Biochemist: The target is a lactate/malate dehydrogenase N-terminal domain-containing protein from rosids, possibly a single domain of it: MCSQEEETKSWKKLINIAVSGAAGMISNHLLFKLAAGEVFGPDQPIALKLLGSERSFQALEGVAMELEDSLFPLLREVSIGIDPYDVFQDVEWALLIGAKP

The starting binder is a nanobody: DVQLVESGGGLVQAGGSLGLSCAASGTDYDVVLAGWYRQAPGKQREMVATSLSSGSTKYADSAKGRFTISRDNAKNTVYLQMNSLKPEDTAVYYCNYLFPINSVLAREYWGQGTQVTVSS

Computed backbone of the complex, before any changes:
């Protein structure tokens, strides 16, 4: 049986989205909405760049694994960083949850 | 809508100085990240200097000690002061802003580019 998910889909160009404060409870809910296409649309592939701290890094790893395990077709990549320059560089959008970097 | 206006480019002799500016309009929020990039013919665009809203700065190795990024938040303007210019600094320089459009969401904007030419 041929997979319908791989056929004839017209995807928009991938966009990179940075998220600050990504380990928080509000951010977790929003990340899943982003991955599901509820924010940028059902035909908009995304890559998420999650900004955390040394303190929050393990919690972020858990969130990233949950996102990846959910197999959202729009979510093409999840990465985690603690350096705001690495996370916020070369992104089309940023979500500013909590304190600004 | 946000618009970026770059200025200050031109022709300068090696060892000289130029100041670039990039003014942003269309929002009342402070910029999240502002930076200068450059692209020489046949090369990929590269970061030169960036500044976070916190005031911290980061420079490419090729720019350290010679270039200074600064900003005037009242004018929503970022500057790049370039000293001790070398022919290898010849490129089109672009400003790049990650700029809030509301209290939660910020978007990337690019300037149109300004040519800097350093003659030997």
């Amino acid at each position: 049986m041929c997979s319908q998910e791989e056929e004839t889909k017209s995807w928009k160009k991938l966009i990179n989205i940075a998220v600050s404060g990504a380990a928080g409870m509000i951010s977790n809910h929003l990340l899943f909405k982003l991955a599901a296409g509820e924010v940028f649309g059902p035909d908009q592939p995304i890559a998420l760049k999650l900004l955390g701290s040394e303190r929050s890094f393990q919690a972020l790893e858990g969130v990233a694994m949950e996102l990846e395990d959910s197999l959202f077709p729009l979510l093409r990549e999840v990465s985690i960083g603690i350096d705001p320059y690495d996370v916020f560089q070369d992104v089309e959008w940023a979500l500013l949850i909590g304190a600004k970097p | 809508d946000v618009q970026l206006v770059e200025s200050g480019g031109g022709l300068v002799q090696a060892g000289g100085s130029l100041g670039l500016s990039c003014a942003a309009s269309g929002t009342d929020y402070d910029v999240v990240l502002a930076g200068w990039y450059r692209q020489a013919p046949g090369k990929q665009r590269e970061m030169v200097a960036t500044s976070l809203s916190s005031g911290s700065t980061k420079y490419a190795d090729s720019a350290k000690g010679r270039f200074t990024i600064s900003r005037d938040n009242a004018k929503n303007t970022v500057y790049l002061q370039m000293n001790s210019l070398k022919p290898e600094d010849t490129a089109v320089y672009y400003c790049n802003y990650l700029f809030p459009i509301n209290s939660v969401l910020a978007r990337e904007y690019w300037g149109q580019g300004t040519q800097v030419t350093v003659s030997s």

Where do they meet?

Structural biologist: The binder's CDR3 pairs backbone to backbone with target Glu92, Ala94 and Leu96, along a strand and the loop before it. CDR1 and CDR2 reach a target helix bearing Pro84, Tyr85 and Phe88. Numbering is sequential along each chain, not by an antibody scheme. All structures and binding effects here are computed, not measured.

Biochemist: The first trial changes valine 32 to arginine, leucine 52 to valine and arginine 107 to leucine. The original residues touch target Leu96 and Pro101, Pro84 and Tyr85, and Trp93, respectively. Is recognition compromised?

Structural biologist: Yes, predicted recognition falls sharply, and the starting design remains the parent, our best so far. The variant has no reliable placement. A charge beside target Leu96 may be costly, but no single mutation can be blamed.

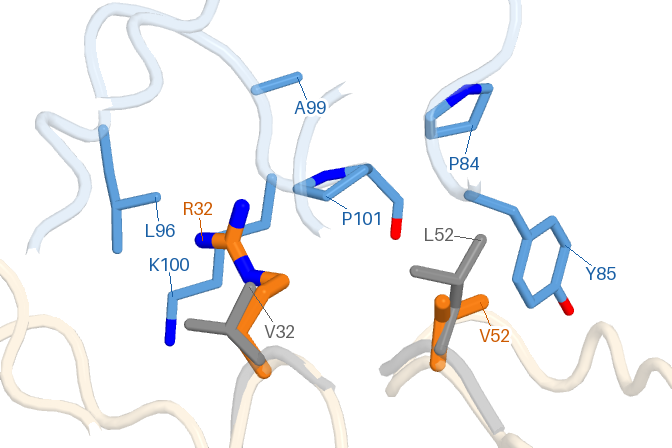
Leucine 52 to valine and valine 32 to arginine, overlaid on the parent's pose, with old side chains gray, new ones orange and target residues, including Tyr85 and Leu96, blue. Throughout, dashed lines are the polar contacts of just the one model drawn; the text follows the consensus of the predictions, so the two can differ.

Biochemist: Binder Thr57 and Ala106 hydrogen-bond through their backbones to target Tyr85 and Ala94, respectively, and binder Ile101 touches target Trp93. Can I order threonine 57 to serine, isoleucine 101 to valine and alanine 106 to glutamate without losing binding?

Structural biologist: No, predicted binding drops steeply, so the parent stays. No trustworthy complex emerges. Glutamate may suit the nonpolar strand poorly, though its effect isn't isolated.

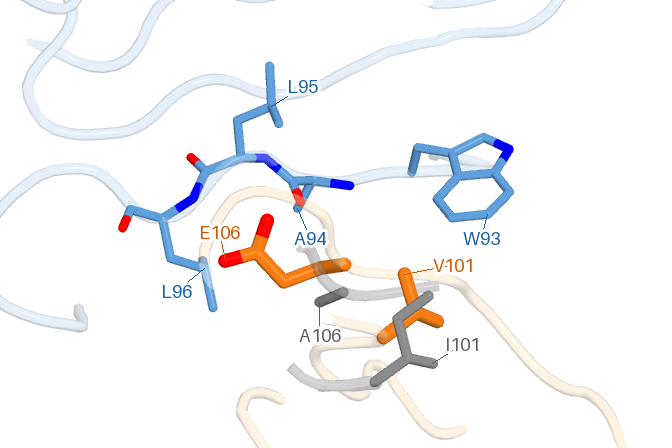
Alanine 106 to glutamate and isoleucine 101 to valine, overlaid on the parent's pose beside target Trp93 through Leu96.

Biochemist: What's the likely effect of threonine 57 to histidine, leucine 98 to isoleucine and arginine 107 to leucine? Binder Leu98 rests against target Phe88, Val91 and Ala94, while the others contact target Tyr85 and Trp93.

Structural biologist: A large predicted loss, and none is kept. The pose is too uncertain to explain it. Arginine 107 to leucine recurs from the first trial, but never appears alone.

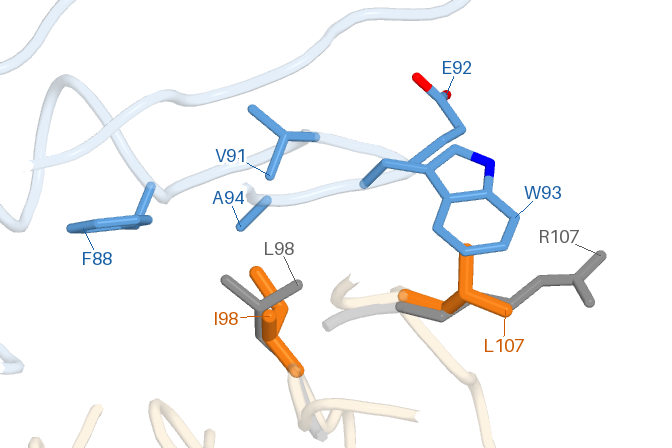
Leucine 98 to isoleucine and arginine 107 to leucine, overlaid on the parent's pose near target Phe88, Val91 and Trp93.

Biochemist: Binder Val104 shares a backbone hydrogen bond with target Leu96. Should I worry that valine 104 to isoleucine might wreck binding?

Structural biologist: No, predicted binding is about the same, and the parent stays. The bond persists, and the extra carbon seems to add nothing useful.

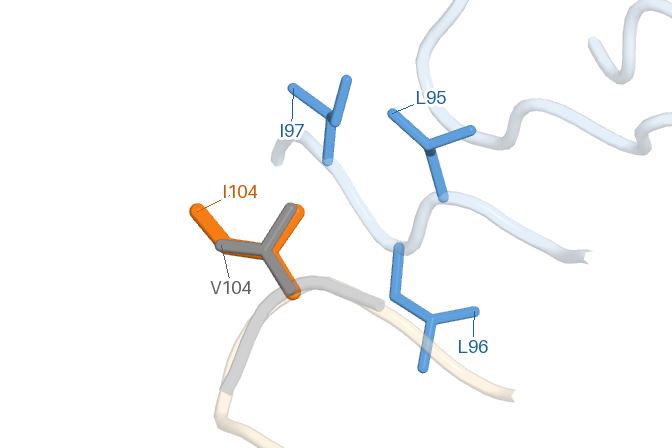
Valine 104 to isoleucine beside target Leu95, Leu96 and Ile97.

Biochemist: Binder Leu105 lies against target Trp93 and Leu95. Does leucine 105 to glutamine compromise recognition?

Structural biologist: Yes, modelled recognition weakens, so leucine stays. Glutamine still touches target Trp93 but loses Leu95, and binder Val32 loses target Pro101. A polar amide probably makes a poor partner for this hydrophobic surface.

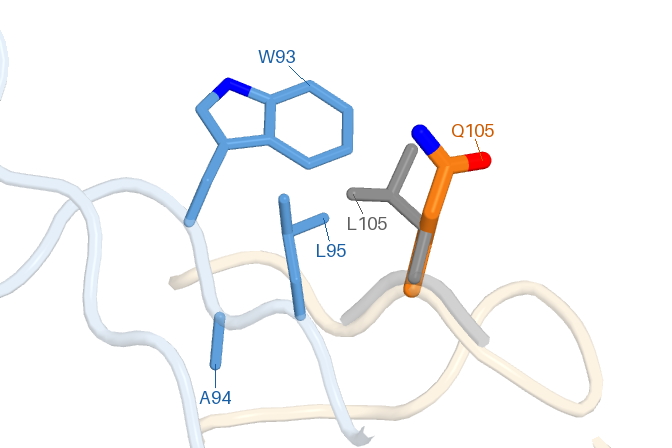
Leucine 105 to glutamine beside target Trp93, Ala94 and Leu95.

Biochemist: Binder Leu52 covers target Pro84 and Tyr85. Can I order leucine 52 to threonine without worrying?

Structural biologist: No, binding is expected to drop, so it isn't kept. Threonine retains target Tyr85 but trades Pro84 for Pro101, and binder Ser56 loses its side-chain hydrogen bond to that tyrosine. Leucine's longer nonpolar chain probably fits the helix better.

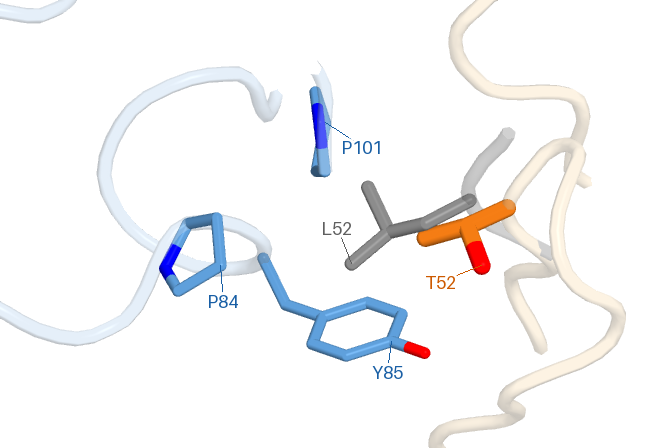
Leucine 52 to threonine among target Pro84, Tyr85 and Pro101.

Biochemist: Binder Glu108 touches target Val91 and Glu92, pairing backbones with the latter while their negative charges sit close. What's the likely effect of glutamate 108 to lysine?

Structural biologist: A predicted gain, and this becomes the parent. Lysine keeps the backbone bond and packing with target Glu92 and adds hydrogen bonds to the backbones of target Gln89 and Val91, although binder Leu98 loses Val91. The benefit probably comes from removing repulsion and offering a donor to the target's carbonyls.

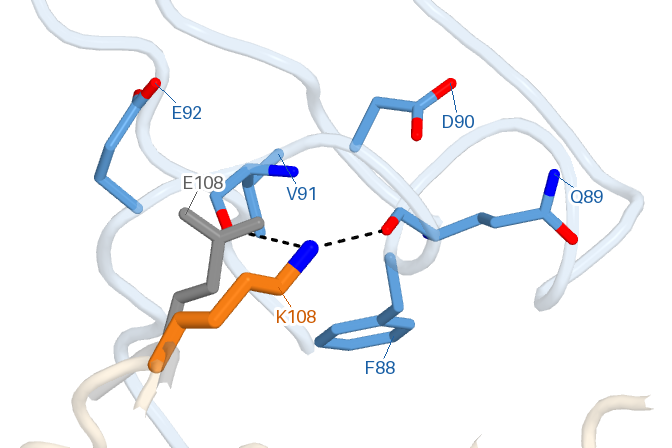
Glutamate 108 to lysine near target Gln89, Val91 and Glu92.

Biochemist: Binder Lys58 leans on target Tyr85. I'm worried lysine 58 to arginine might spoil binding. Should I be?

Structural biologist: No, it seems to leave computed binding alone, and the parent is unchanged. Arginine keeps that contact and forms a salt bridge with target Asp83. Competition from water may leave the bridge little net value.

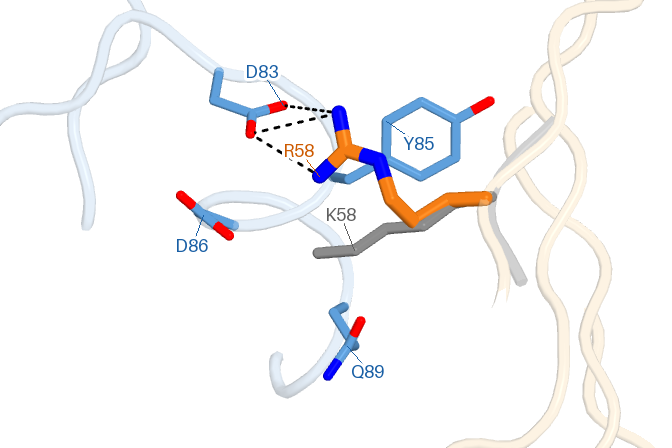
Lysine 58 to arginine near target Asp83, Tyr85 and Asp86.

Biochemist: In this parent, binder Val104 still pairs with target Leu96. Does valine 104 to isoleucine compromise recognition here?

Structural biologist: No, predicted recognition is again essentially unaffected, and valine stays. The backbone bond survives, suggesting that either branched side chain supports the pairing.

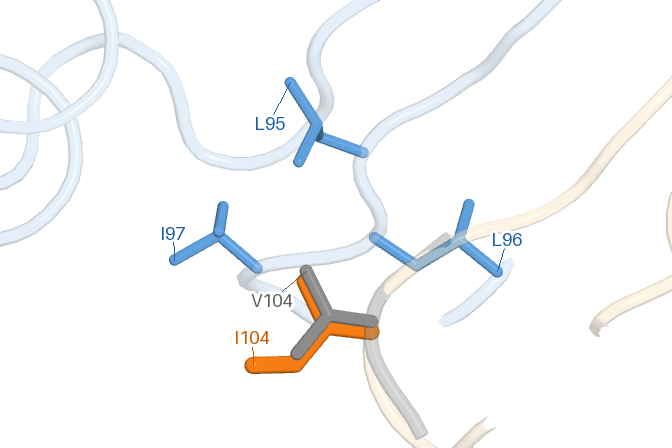
Valine 104 to isoleucine alongside target Leu95 through Ile97.

Biochemist: Can I safely order valine 32 to lysine, leucine 33 to glutamine and lysine 58 to leucine? The valine touches target Leu96 and Pro101, the leucine target Phe88, and the lysine target Tyr85.

Structural biologist: No, predicted binding is far worse, so the parent stands. The variant cannot be placed with confidence. Making CDR1's hydrophobic contacts polar is a plausible cause, but the mutations aren't separated.

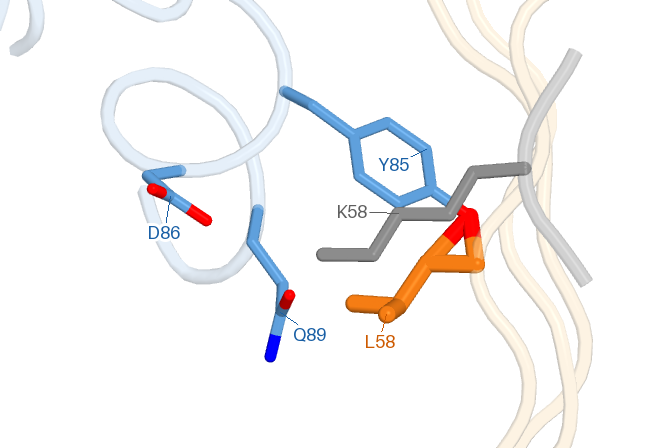
Lysine 58 to leucine near target Tyr85, Asp86 and Gln89.

Biochemist: Binder Ser53 only grazes target Lys100 and Pro101 in this parent. What should I expect from serine 53 to phenylalanine?

Structural biologist: No real change in predicted binding, so serine stays. The ring settles against target Lys100, whose flexible side chain may offer too little burial to matter.

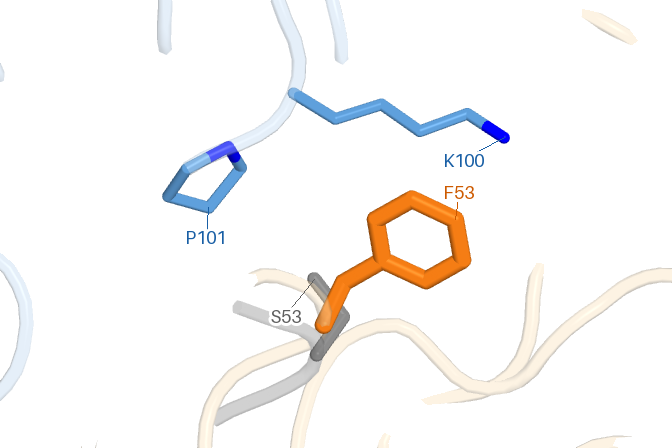
Serine 53 to phenylalanine beside target Lys100 and Pro101.

Biochemist: Binder Ser54 shares a backbone bond with target Pro101, binder Lys58 touches target Tyr85, and binder Pro100 brushes target Leu96 and Lys100. Should I worry about serine 54 to aspartate, lysine 58 to arginine and proline 100 to glutamate together?

Structural biologist: No, they are predicted to enhance binding, and all enter the parent. The aspartate has no stable target contact. The arginine adds a salt bridge to target Asp83, while the glutamate lies against target Leu96 and Lys100, pairing with the lysine's charge.

Elsewhere, binder Thr50 gains packing and a hydrogen bond with target Gln89, and binder Leu33 reaches target Tyr85. Binder Leu98 and Ile101 lose target Ala94 and Trp93, respectively. Arginine alone is neutral, so the gain probably needs another of these mutations or their combination.

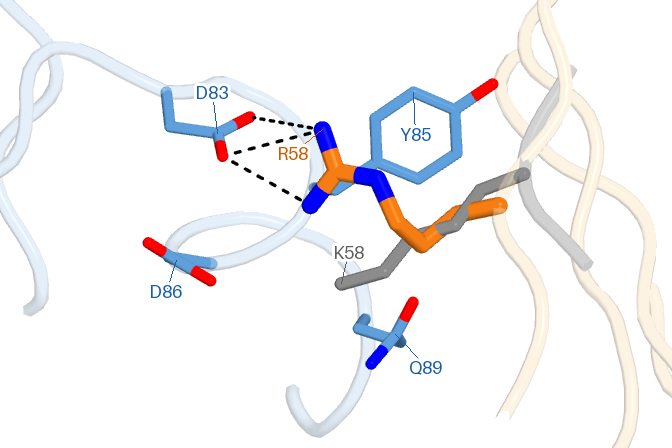
Lysine 58 to arginine with target Asp83, Tyr85 and Gln89.

Biochemist: Binder Ala106 pairs backbones with target Ala94. Does alanine 106 to methionine compromise recognition?

Structural biologist: Yes, severely in the prediction, so alanine stays. Methionine keeps the bond and adds packing against target Ala94 and Leu96. Binder Tyr37 also gains contact with target Gln89, and binder Lys108 bonds to target Phe88's backbone. However, binder Tyr37 loses its hydrogen bond to target Asp90, and binder Thr50 loses target Gln89 altogether. The extra bulk may shift the interface, costing more than the local packing repays.

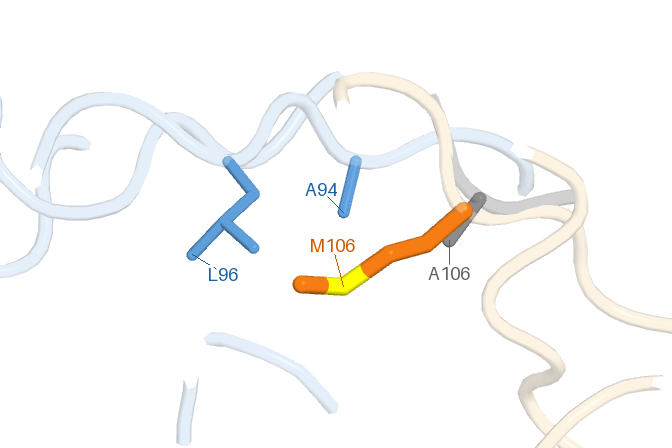
Alanine 106 to methionine beside target Ala94 and Leu96.

Biochemist: Binder Leu105 still sits on target Trp93 and Leu95. Can I order leucine 105 to tryptophan without losing binding?

Structural biologist: Yes, binding is expected to improve, and this becomes the parent. Tryptophan keeps those contacts and reaches target Leu34, Phe40 and Ala94, while binder Ile101 regains target Trp93. The broad ring probably fills a hydrophobic patch that leucine only partly covers, which also fits glutamine's poorer showing.

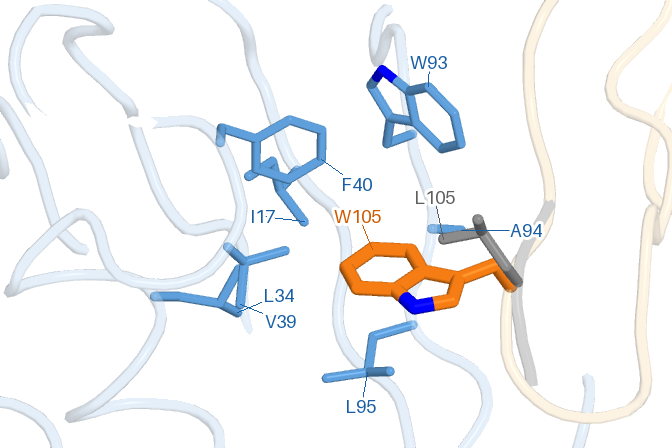
Leucine 105 to tryptophan among target Leu34, Phe40, Trp93 and Leu95.

Biochemist: Binder Trp105 covers that patch, binder Ile101 touches target Trp93, and binder Val104 contacts target Leu95 and Leu96. Might isoleucine 101 to valine, valine 104 to isoleucine and tryptophan 105 to leucine wreck binding?

Structural biologist: Binding is predicted to worsen, so the parent holds. Leucine reaches only target Trp93 and Leu95, binder Val101 has no lasting contact, and binder Ile104 keeps just its backbone bond. Given the previous trial, losing tryptophan is probably a major cause.

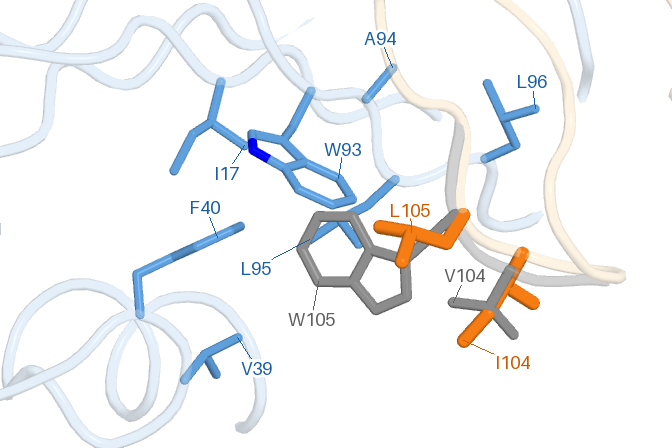
Tryptophan 105 to leucine and valine 104 to isoleucine near target Phe40, Trp93, Leu95 and Leu96.

Biochemist: Binder Leu33 presses against target Phe88. What's the likely effect of leucine 33 to alanine?

Structural biologist: A predicted loss, so leucine stays. Alanine makes no consistent contact, binder Tyr37 loses its bond to target Asp90, and binder Thr50 loses target Gln89. Leucine's reach may help seat the helix for those polar interactions.

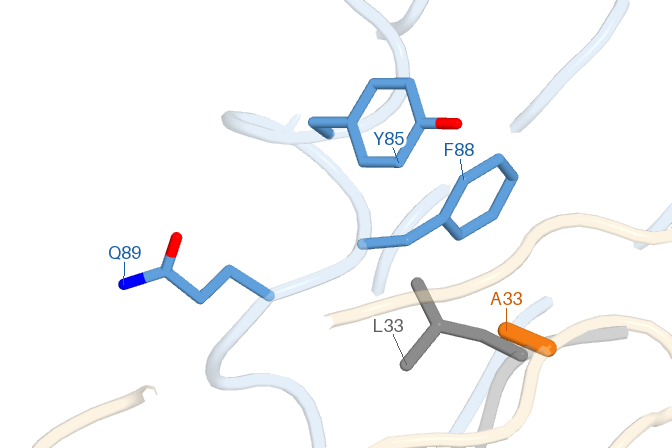
Leucine 33 to alanine near target Tyr85, Phe88 and Gln89.

Biochemist: Which design comes out best overall?

Structural biologist: The one combining serine 54 to aspartate, lysine 58 to arginine, proline 100 to glutamate, leucine 105 to tryptophan and glutamate 108 to lysine. Its predicted binding is far better than the starting design's, with a confidently modelled interface: DVQLVESGGGLVQAGGSLGLSCAASGTDYDVVLAGWYRQAPGKQREMVATSLSDGSTRYADSAKGRFTISRDNAKNTVYLQMNSLKPEDTAVYYCNYLFEINSVWARKYWGQGTQVTVSS

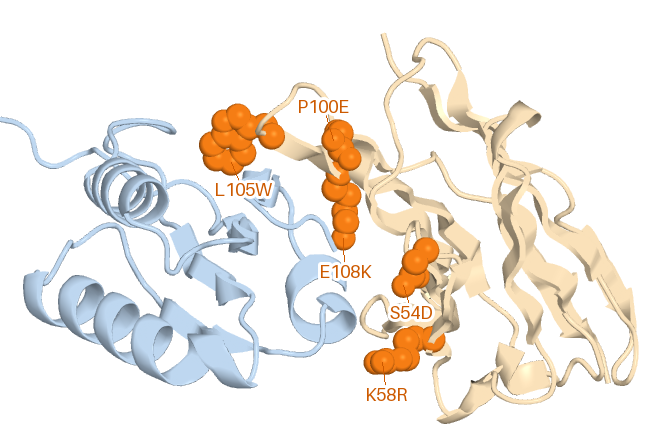
The whole final complex, with the target pale blue, the binder pale orange and side chains that differ from the start as orange spheres.

Biochemist: So what does this target want from a binder?

Structural biologist: The predictions favor a CDR3 that pairs with the target backbone through binder positions 104, 106 and 108. Valine or isoleucine serves at 104, small alanine suits 106, and lysine at 108 complements target Glu92 and nearby carbonyls. Between them, a large aromatic at 105 covers the patch around target Phe40, Trp93 and Leu95.

At the helix, they favor binder leucines at 33 and 52, against target Phe88 and Tyr85, with binder Tyr37 and Thr50 hydrogen-bonding to target Asp90 and Gln89. Binder Asp54, Arg58 and Glu100 are supported only as a set.

They argue against shortening those leucines, or giving the binder a polar amide at 105, bulk at 106 or negative charge at 108. An added contact is not enough by itself, especially when the hydrogen bonds around the helix are lost with it.